The target is an Abi family protein from Sutterellaceae.

Target sequence: MKSKPEKKFNKPHTTFAEQVDKLRERGLTVLDTTKAEKQLETIGYYRLSSYFFFLEEKNSDGSRSHKFCKGATFDDAMRFYVFDQKLRLLVMEAIERIEVSLRSS

Starting binder: NSSPNDTPKEILKELIEKIKKEVEENGVLIFPPIEKVIKMKSKSGKEVELDFNKLAMSDEENYEKAMKILRETVKELD

Folding the sequences together gives this model.
Amino acid sequence: MKSKPEKKFNKPHTTFAEQVDKLRERGLTVLDTTKAEKQLETIGYYRLSSYFFFLEEKNSDGSRSHKFCKGATFDDAMRFYVFDQKLRLLVMEAIERIEVSLRSS
Amino acid sequence: NSSPNDTPKEILKELIEKIKKEVEENGVLIFPPIEKVIKMKSKSGKEVELDFNKLAMSDEENYEKAMKILRETVKELD
């Protein structure tokens, strides 16, 4: 993969607009396209994909349908991401405090 | 003497309360996978292990299962 900034005709990467289009094709509601593109740019599709996964319908055998649950929105994924970041911070802070406590005893 | 709030048991009790507050605000809980295991000791010297990766579950029961693991760990540290 080339290190230069990319456009789709110069590089295999999809644009943020293309990423939103693909999410919509799979049934995700995106109310504010510009905001979603900025969030994809800032956070990254790969990192957000785990949260999109939680919003997918699952087939009866548990396999991925690649379709979003009815009513799922991009903002739902962002709420999961924000909560996950807050939870990670709380847990990591507790871990650090416990490790310090164990070293002090 | 160290503060009671600085023991692993009290730190875990604080974590439980902080998580409850976040769930009240957000309404949905998804525990991320955190590859960390902490080994602690109870008052009797029994080894107590907390594997944070076990908190990572991806369904609507995830919160209750994760909180159960944390609460059981607090009990084991007695």

Nothing here is measured in a lab: every structure and every outcome is a computed prediction.

We begin with binder I11, which sits in the first helix and packs against target A94, R97 and I98. Is I11N expected to raise or lower affinity? It is expected to lower it sharply, and the starting design remains the running best. The variant has no reliable placement on the target. Asparagine probably brings a polar amide into a spot that suits hydrocarbon.

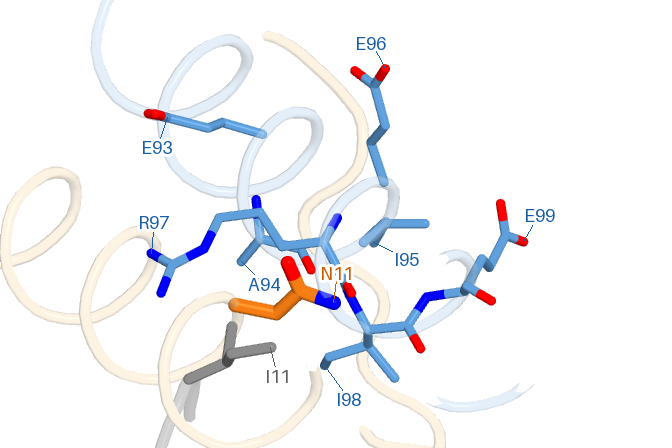
Binder mutation I11N near target A94, R97 and I98, with the old side chain gray, the new one orange and target residues blue. Here and below, any dashes link polar atoms that lie close in one sampled model; the discussion ignores those that don't recur across predictions.

Binder S3, in the N-terminal loop, has no lasting contact with the target. How does S3D alter recognition? Predicted recognition becomes much worse, and the mutation is dropped. No convincing complex emerges, and the contacts do not explain why a residue outside the interface matters so much.

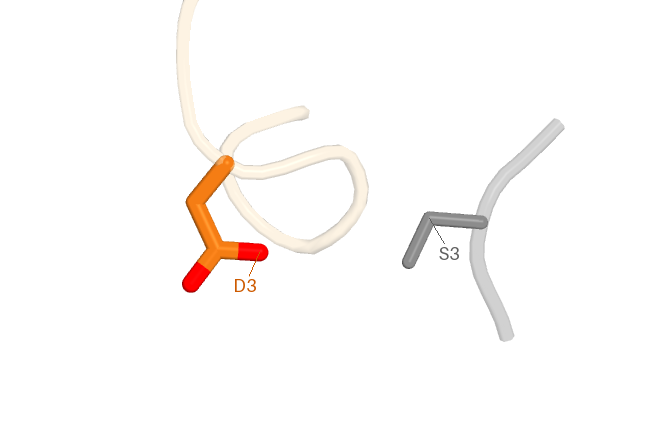
Binder mutation S3D, with no target residue near enough to draw.

On the binder's first strand, I38 rests against target I95 and I98. Does I38L give tighter, looser or the same binding? About the same, by prediction, so isoleucine stays. Leucine keeps both contacts and also reaches target E99. The patch seems to accept a hydrophobic side chain of this size with either branching pattern.

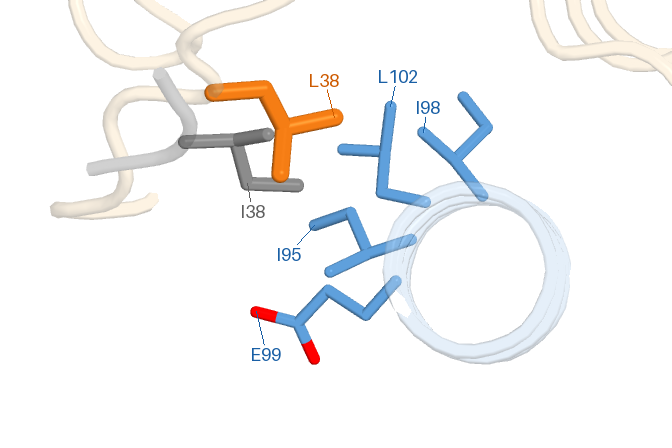
Binder mutation I38L beside target I95, I98, E99 and L102.

Binder K20 lies in the first helix without consistently touching the target. What does K20E do to the interaction? It leaves the modelled interaction essentially unaltered and is not kept. Glutamate finds no regular partner either, which probably explains why reversing the charge costs so little.

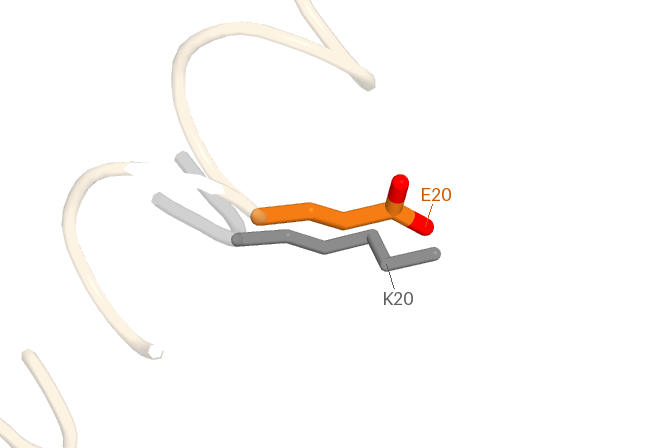
Binder mutation K20E, with no target residue in range.

Its neighbour in the binder, I19, packs against target L87. Would I19N hurt the binder's grip? Yes, it is predicted to weaken binding greatly, and we keep isoleucine. The variant cannot be positioned with confidence. Asparagine is a poor partner for leucine and less inclined to form a helix, and either could contribute.

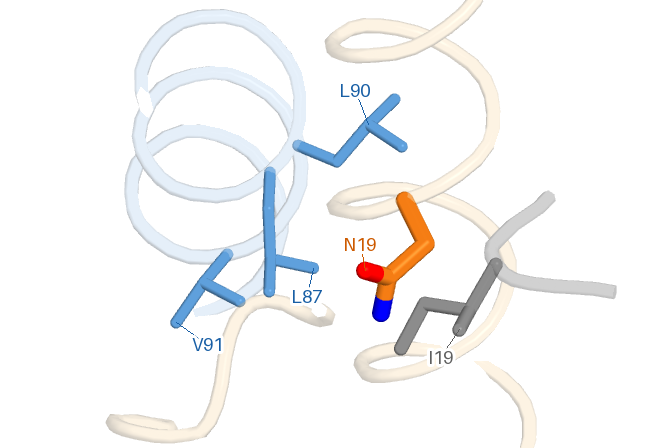
Binder mutation I19N near target L87, L90 and V91.

Back on the first strand, binder M40 lies against target I98 and L102. Should we expect M40H to enhance or reduce affinity? We should expect a large reduction, so the running best stands. There is no dependable bound structure to inspect. Flexible methionine can mould itself to two aliphatic side chains, as a rigid, polar histidine ring probably cannot.

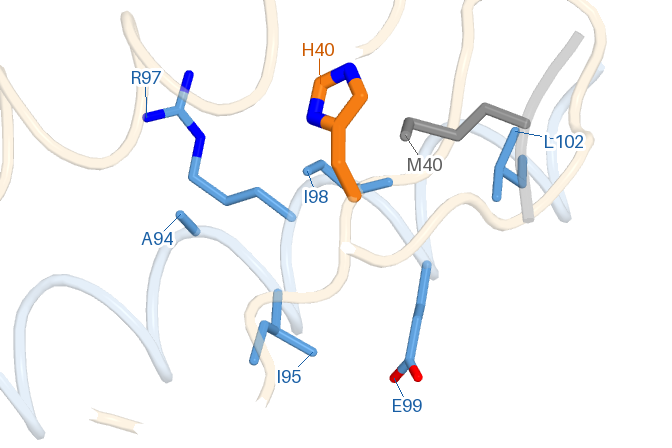
Binder mutation M40H with nearby target residues, including I98 and L102.

In the first helix, binder K18 leans on target L90 and sits close to the like charge of target R97. How does K18R change recognition? Predicted recognition is about the same, and lysine is retained. Arginine keeps the L90 contact and adds a salt bridge to target E93, but it is still a positive charge beside R97. A new salt bridge need not bring a net gain, perhaps because water competes for both partners.

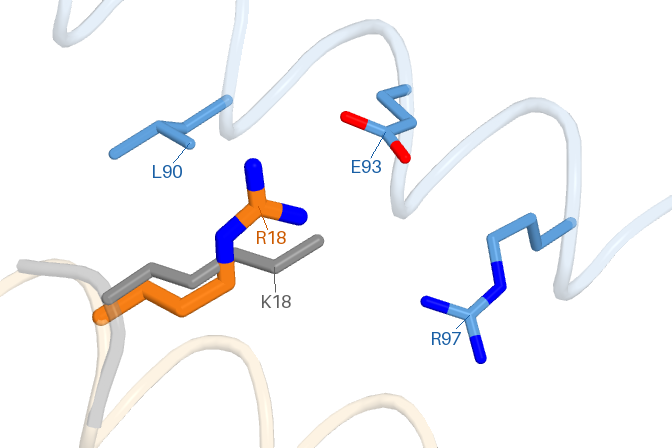
Binder mutation K18R among target L90, E93 and R97.

One helical turn along, binder E22 packs against target F83 and K86. What is the verdict on E22D: tighter, looser or the same? Far looser, in the prediction, and it is discarded. No trustworthy binding arrangement is found. Since the charge is conserved, the likely losses are glutamate's extra methylene, which gives reach and packing surface, and its greater preference for a helix.

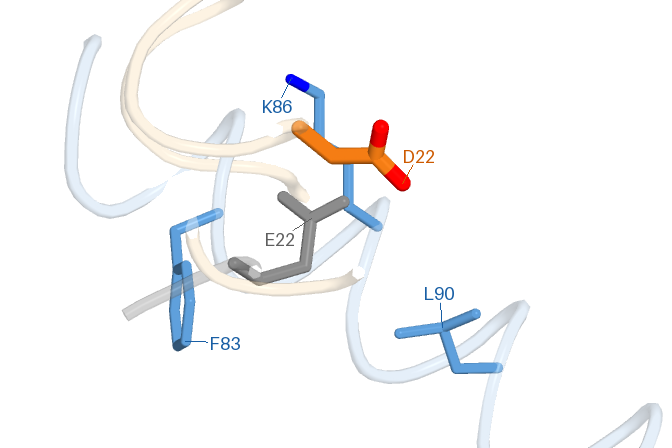
Binder mutation E22D near target F83, K86 and L90.

In the loop after that helix, binder P32 sits against target L87 and R88. How does P32N affect the interaction? The predicted interaction is plainly diminished, so proline stays. Asparagine makes no lasting contact, and the binder shifts. Binder I38 now meets target F83, while binder I34 loses target V91, and binder K36 loses both target I95 and its salt bridge to target E99. Asparagine apparently gives up proline's packing without supplying another anchor.

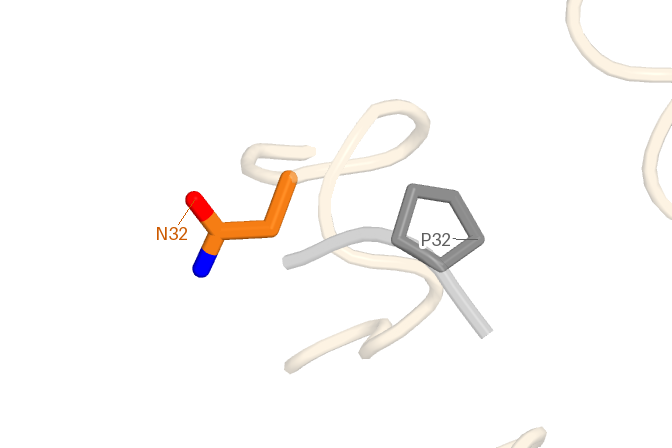
Binder mutation P32N, with no target residue close enough to show.

Binder E14, in the first helix, forms a salt bridge with target R97. Would E14D loosen the grip? No, binding is predicted to hold steady, and the running best is unchanged. Aspartate makes the same salt bridge. Compare binder position 22, where this shortening is costly: here charge seems to be what counts, and the long arginine can probably make up the distance.

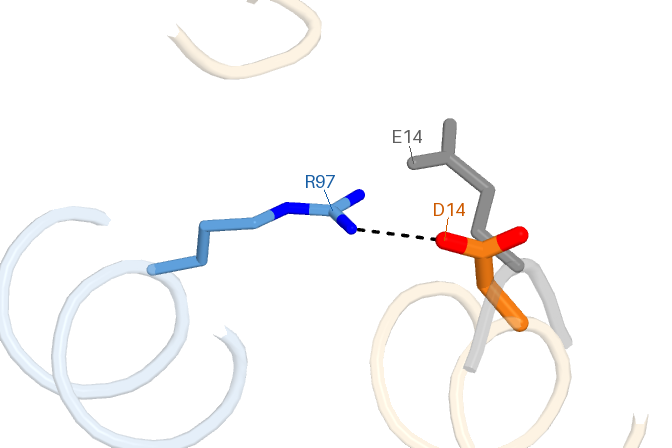
Binder mutation E14D beside target R97.

Binder P33, in the loop, only grazes target R88. Is P33G expected to strengthen or weaken affinity? It is expected to strengthen it clearly, and this variant becomes the running best. Glycine also only brushes R88, but contacts change around it. Binder E22 gains target L87, binder L29 gains target R79, and binder I34 gains target I95. Meanwhile binder N26 leaves target F83, and binder P32 no longer packs against R88. Replacing a rigid proline with glycine may let the loop settle more comfortably.

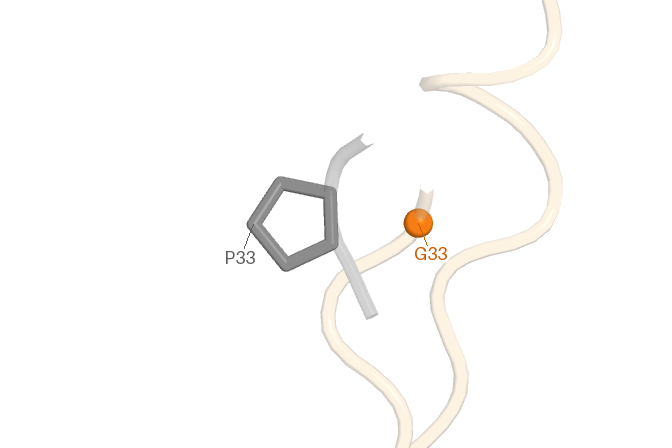
Binder mutation P33G, with no target residue near enough to appear.

With G33 in place, consider binder L12, which packs from the first helix onto target I98. What does L12E do to recognition? Predicted recognition worsens drastically, and leucine is kept. The variant yields no credible complex. Pressing a carboxylate against isoleucine would strip away its water without offering a compensating charge, which is the likely problem.

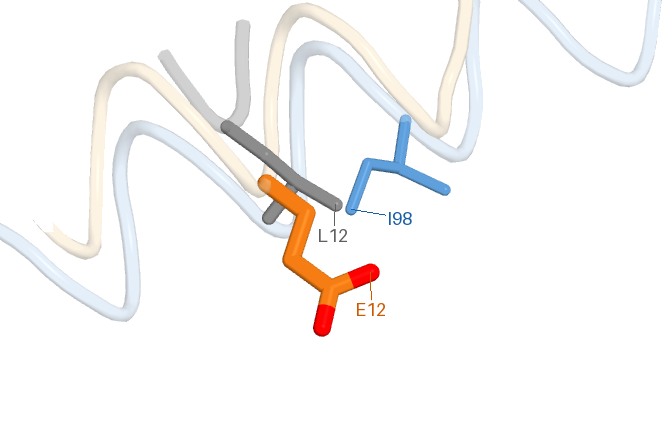
Binder mutation L12E next to target I98.

This round returns to binder I11 and its packing against target A94, R97 and I98. Is binding with I11K tighter, looser or the same? It is predicted to be much looser, so isoleucine stays. Lysine makes only glancing contact with R97 and I98, and the binder moves, losing the salt bridge from its E14 to target R97 and the packing of its E22 and L29 on target L87 and R79. Repulsion from R97 may contribute, but neutral asparagine also fares badly, so lost hydrophobic packing is the likelier common cause.

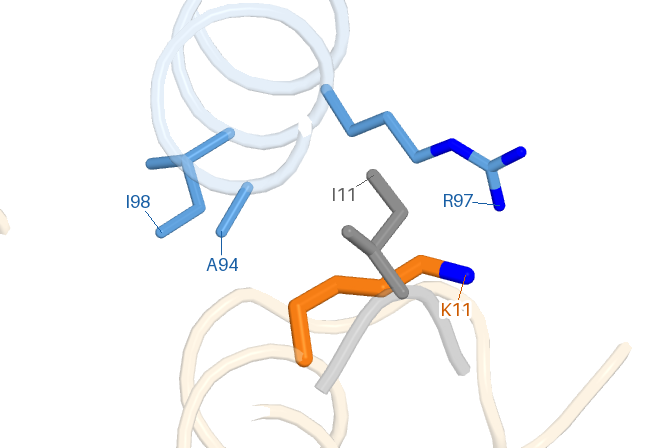
Binder mutation I11K beside target A94, R97 and I98.

In the binder's second helix, N62 has no regular contact with the target. How does N62S alter the interaction? The computed interaction is about as strong as before, and the mutation is left behind. Serine has no steady partner either. Elsewhere, binder V28 takes over from L29 on target F80 and F83, L29 also leaves target R79, and binder G33 gains a backbone hydrogen bond to target R88. These distant changes may simply reflect a loop with several comparable arrangements.

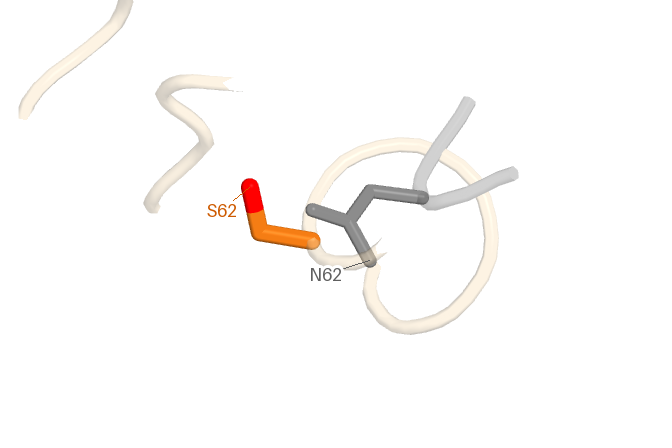
Binder mutation N62S, with no target residue within drawing distance.

Within that loop, binder I30 packs against target F54 and F80. Would I30M hurt the binder's hold? No, predicted binding stays about level, and isoleucine remains. Methionine keeps F54 and trades F80 for target Y51. Exchanging one aromatic partner for another plausibly leaves a similar amount of hydrophobic contact.

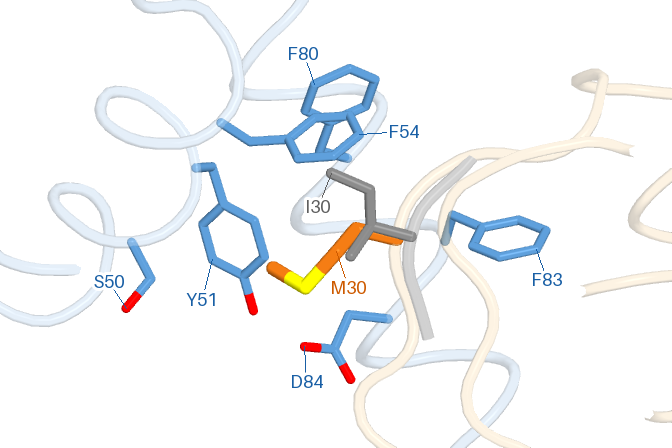
Binder mutation I30M among target residues including Y51, F54 and F80.

In the running best, binder P32 now only skims target D84 and R88. Is P32S expected to enhance or reduce affinity? It is expected to enhance it clearly, and it joins P33G in the running best. Serine hydrogen-bonds to both D84 and R88, and its backbone adds a bond to D84. Binder E22 and N26 pick up target F83, and binder V28 gains target F80, while binder V23 leaves F83 and binder L29 leaves target R79 and F80.

Serine has a small hydroxyl and a backbone NH, both of which proline lacks, and these probably suit the charged pair. Asparagine also has an NH and a polar group, yet finds no partner here. It is larger and is tried only beside P33, so we cannot separate the effect of side-chain fit from that of the neighbouring glycine.

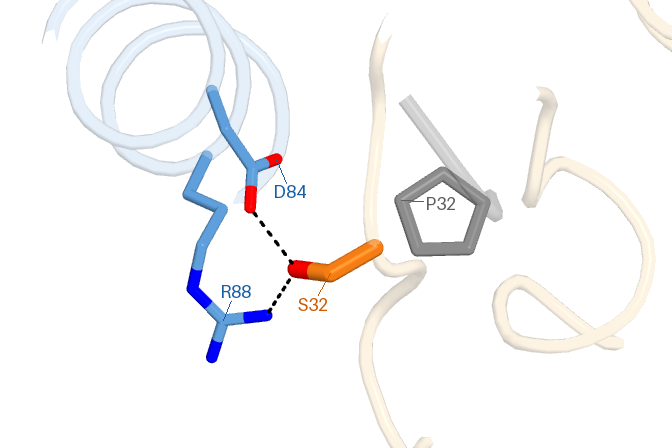
Binder mutation P32S beside target D84 and R88.

The best design overall carries P32S+P33G. It is predicted to bind far better than the start, with a confidently modelled interface.

Final binder: NSSPNDTPKEILKELIEKIKKEVEENGVLIFSGIEKVIKMKSKSGKEVELDFNKLAMSDEENYEKAMKILRETVKELD

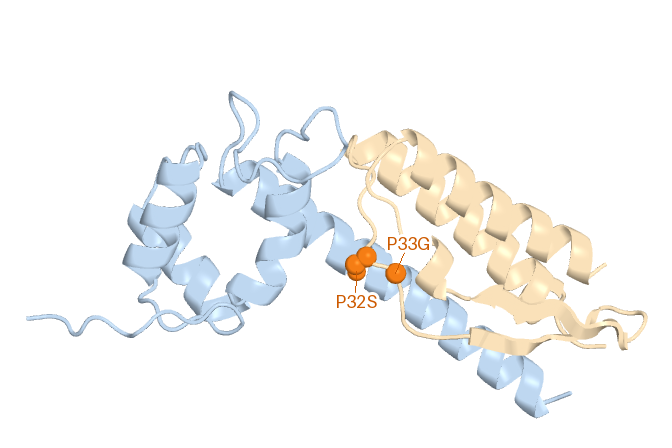
The whole final complex, with the target pale blue, the binder pale orange and the side chains that differ from the start as orange spheres.

So what does this target want? The predictions favor hydrophobic cover along its helical surface from L87 to L102. Binder I11, L12 and M40 converge on target I98, and every polar or charged replacement tried at those positions is heavily penalised, as is asparagine at binder I19. Binder L15, F31, I34 and F52 surround target V91, though none of them is varied. Binder positions 30 and 38 accept the hydrophobic alternatives tried.

Among the polar contacts, the predictions favor either acidic residue at binder position 14, facing target R97, and full-length glutamate at binder position 22, against target F83 and K86. In the loop they favor serine at 32 followed by glycine at 33, which together hydrogen-bond to target D84 and R88. They argue against aspartate at binder position 22, asparagine at 32 beside a proline and, for reasons the contacts leave open, aspartate at 3.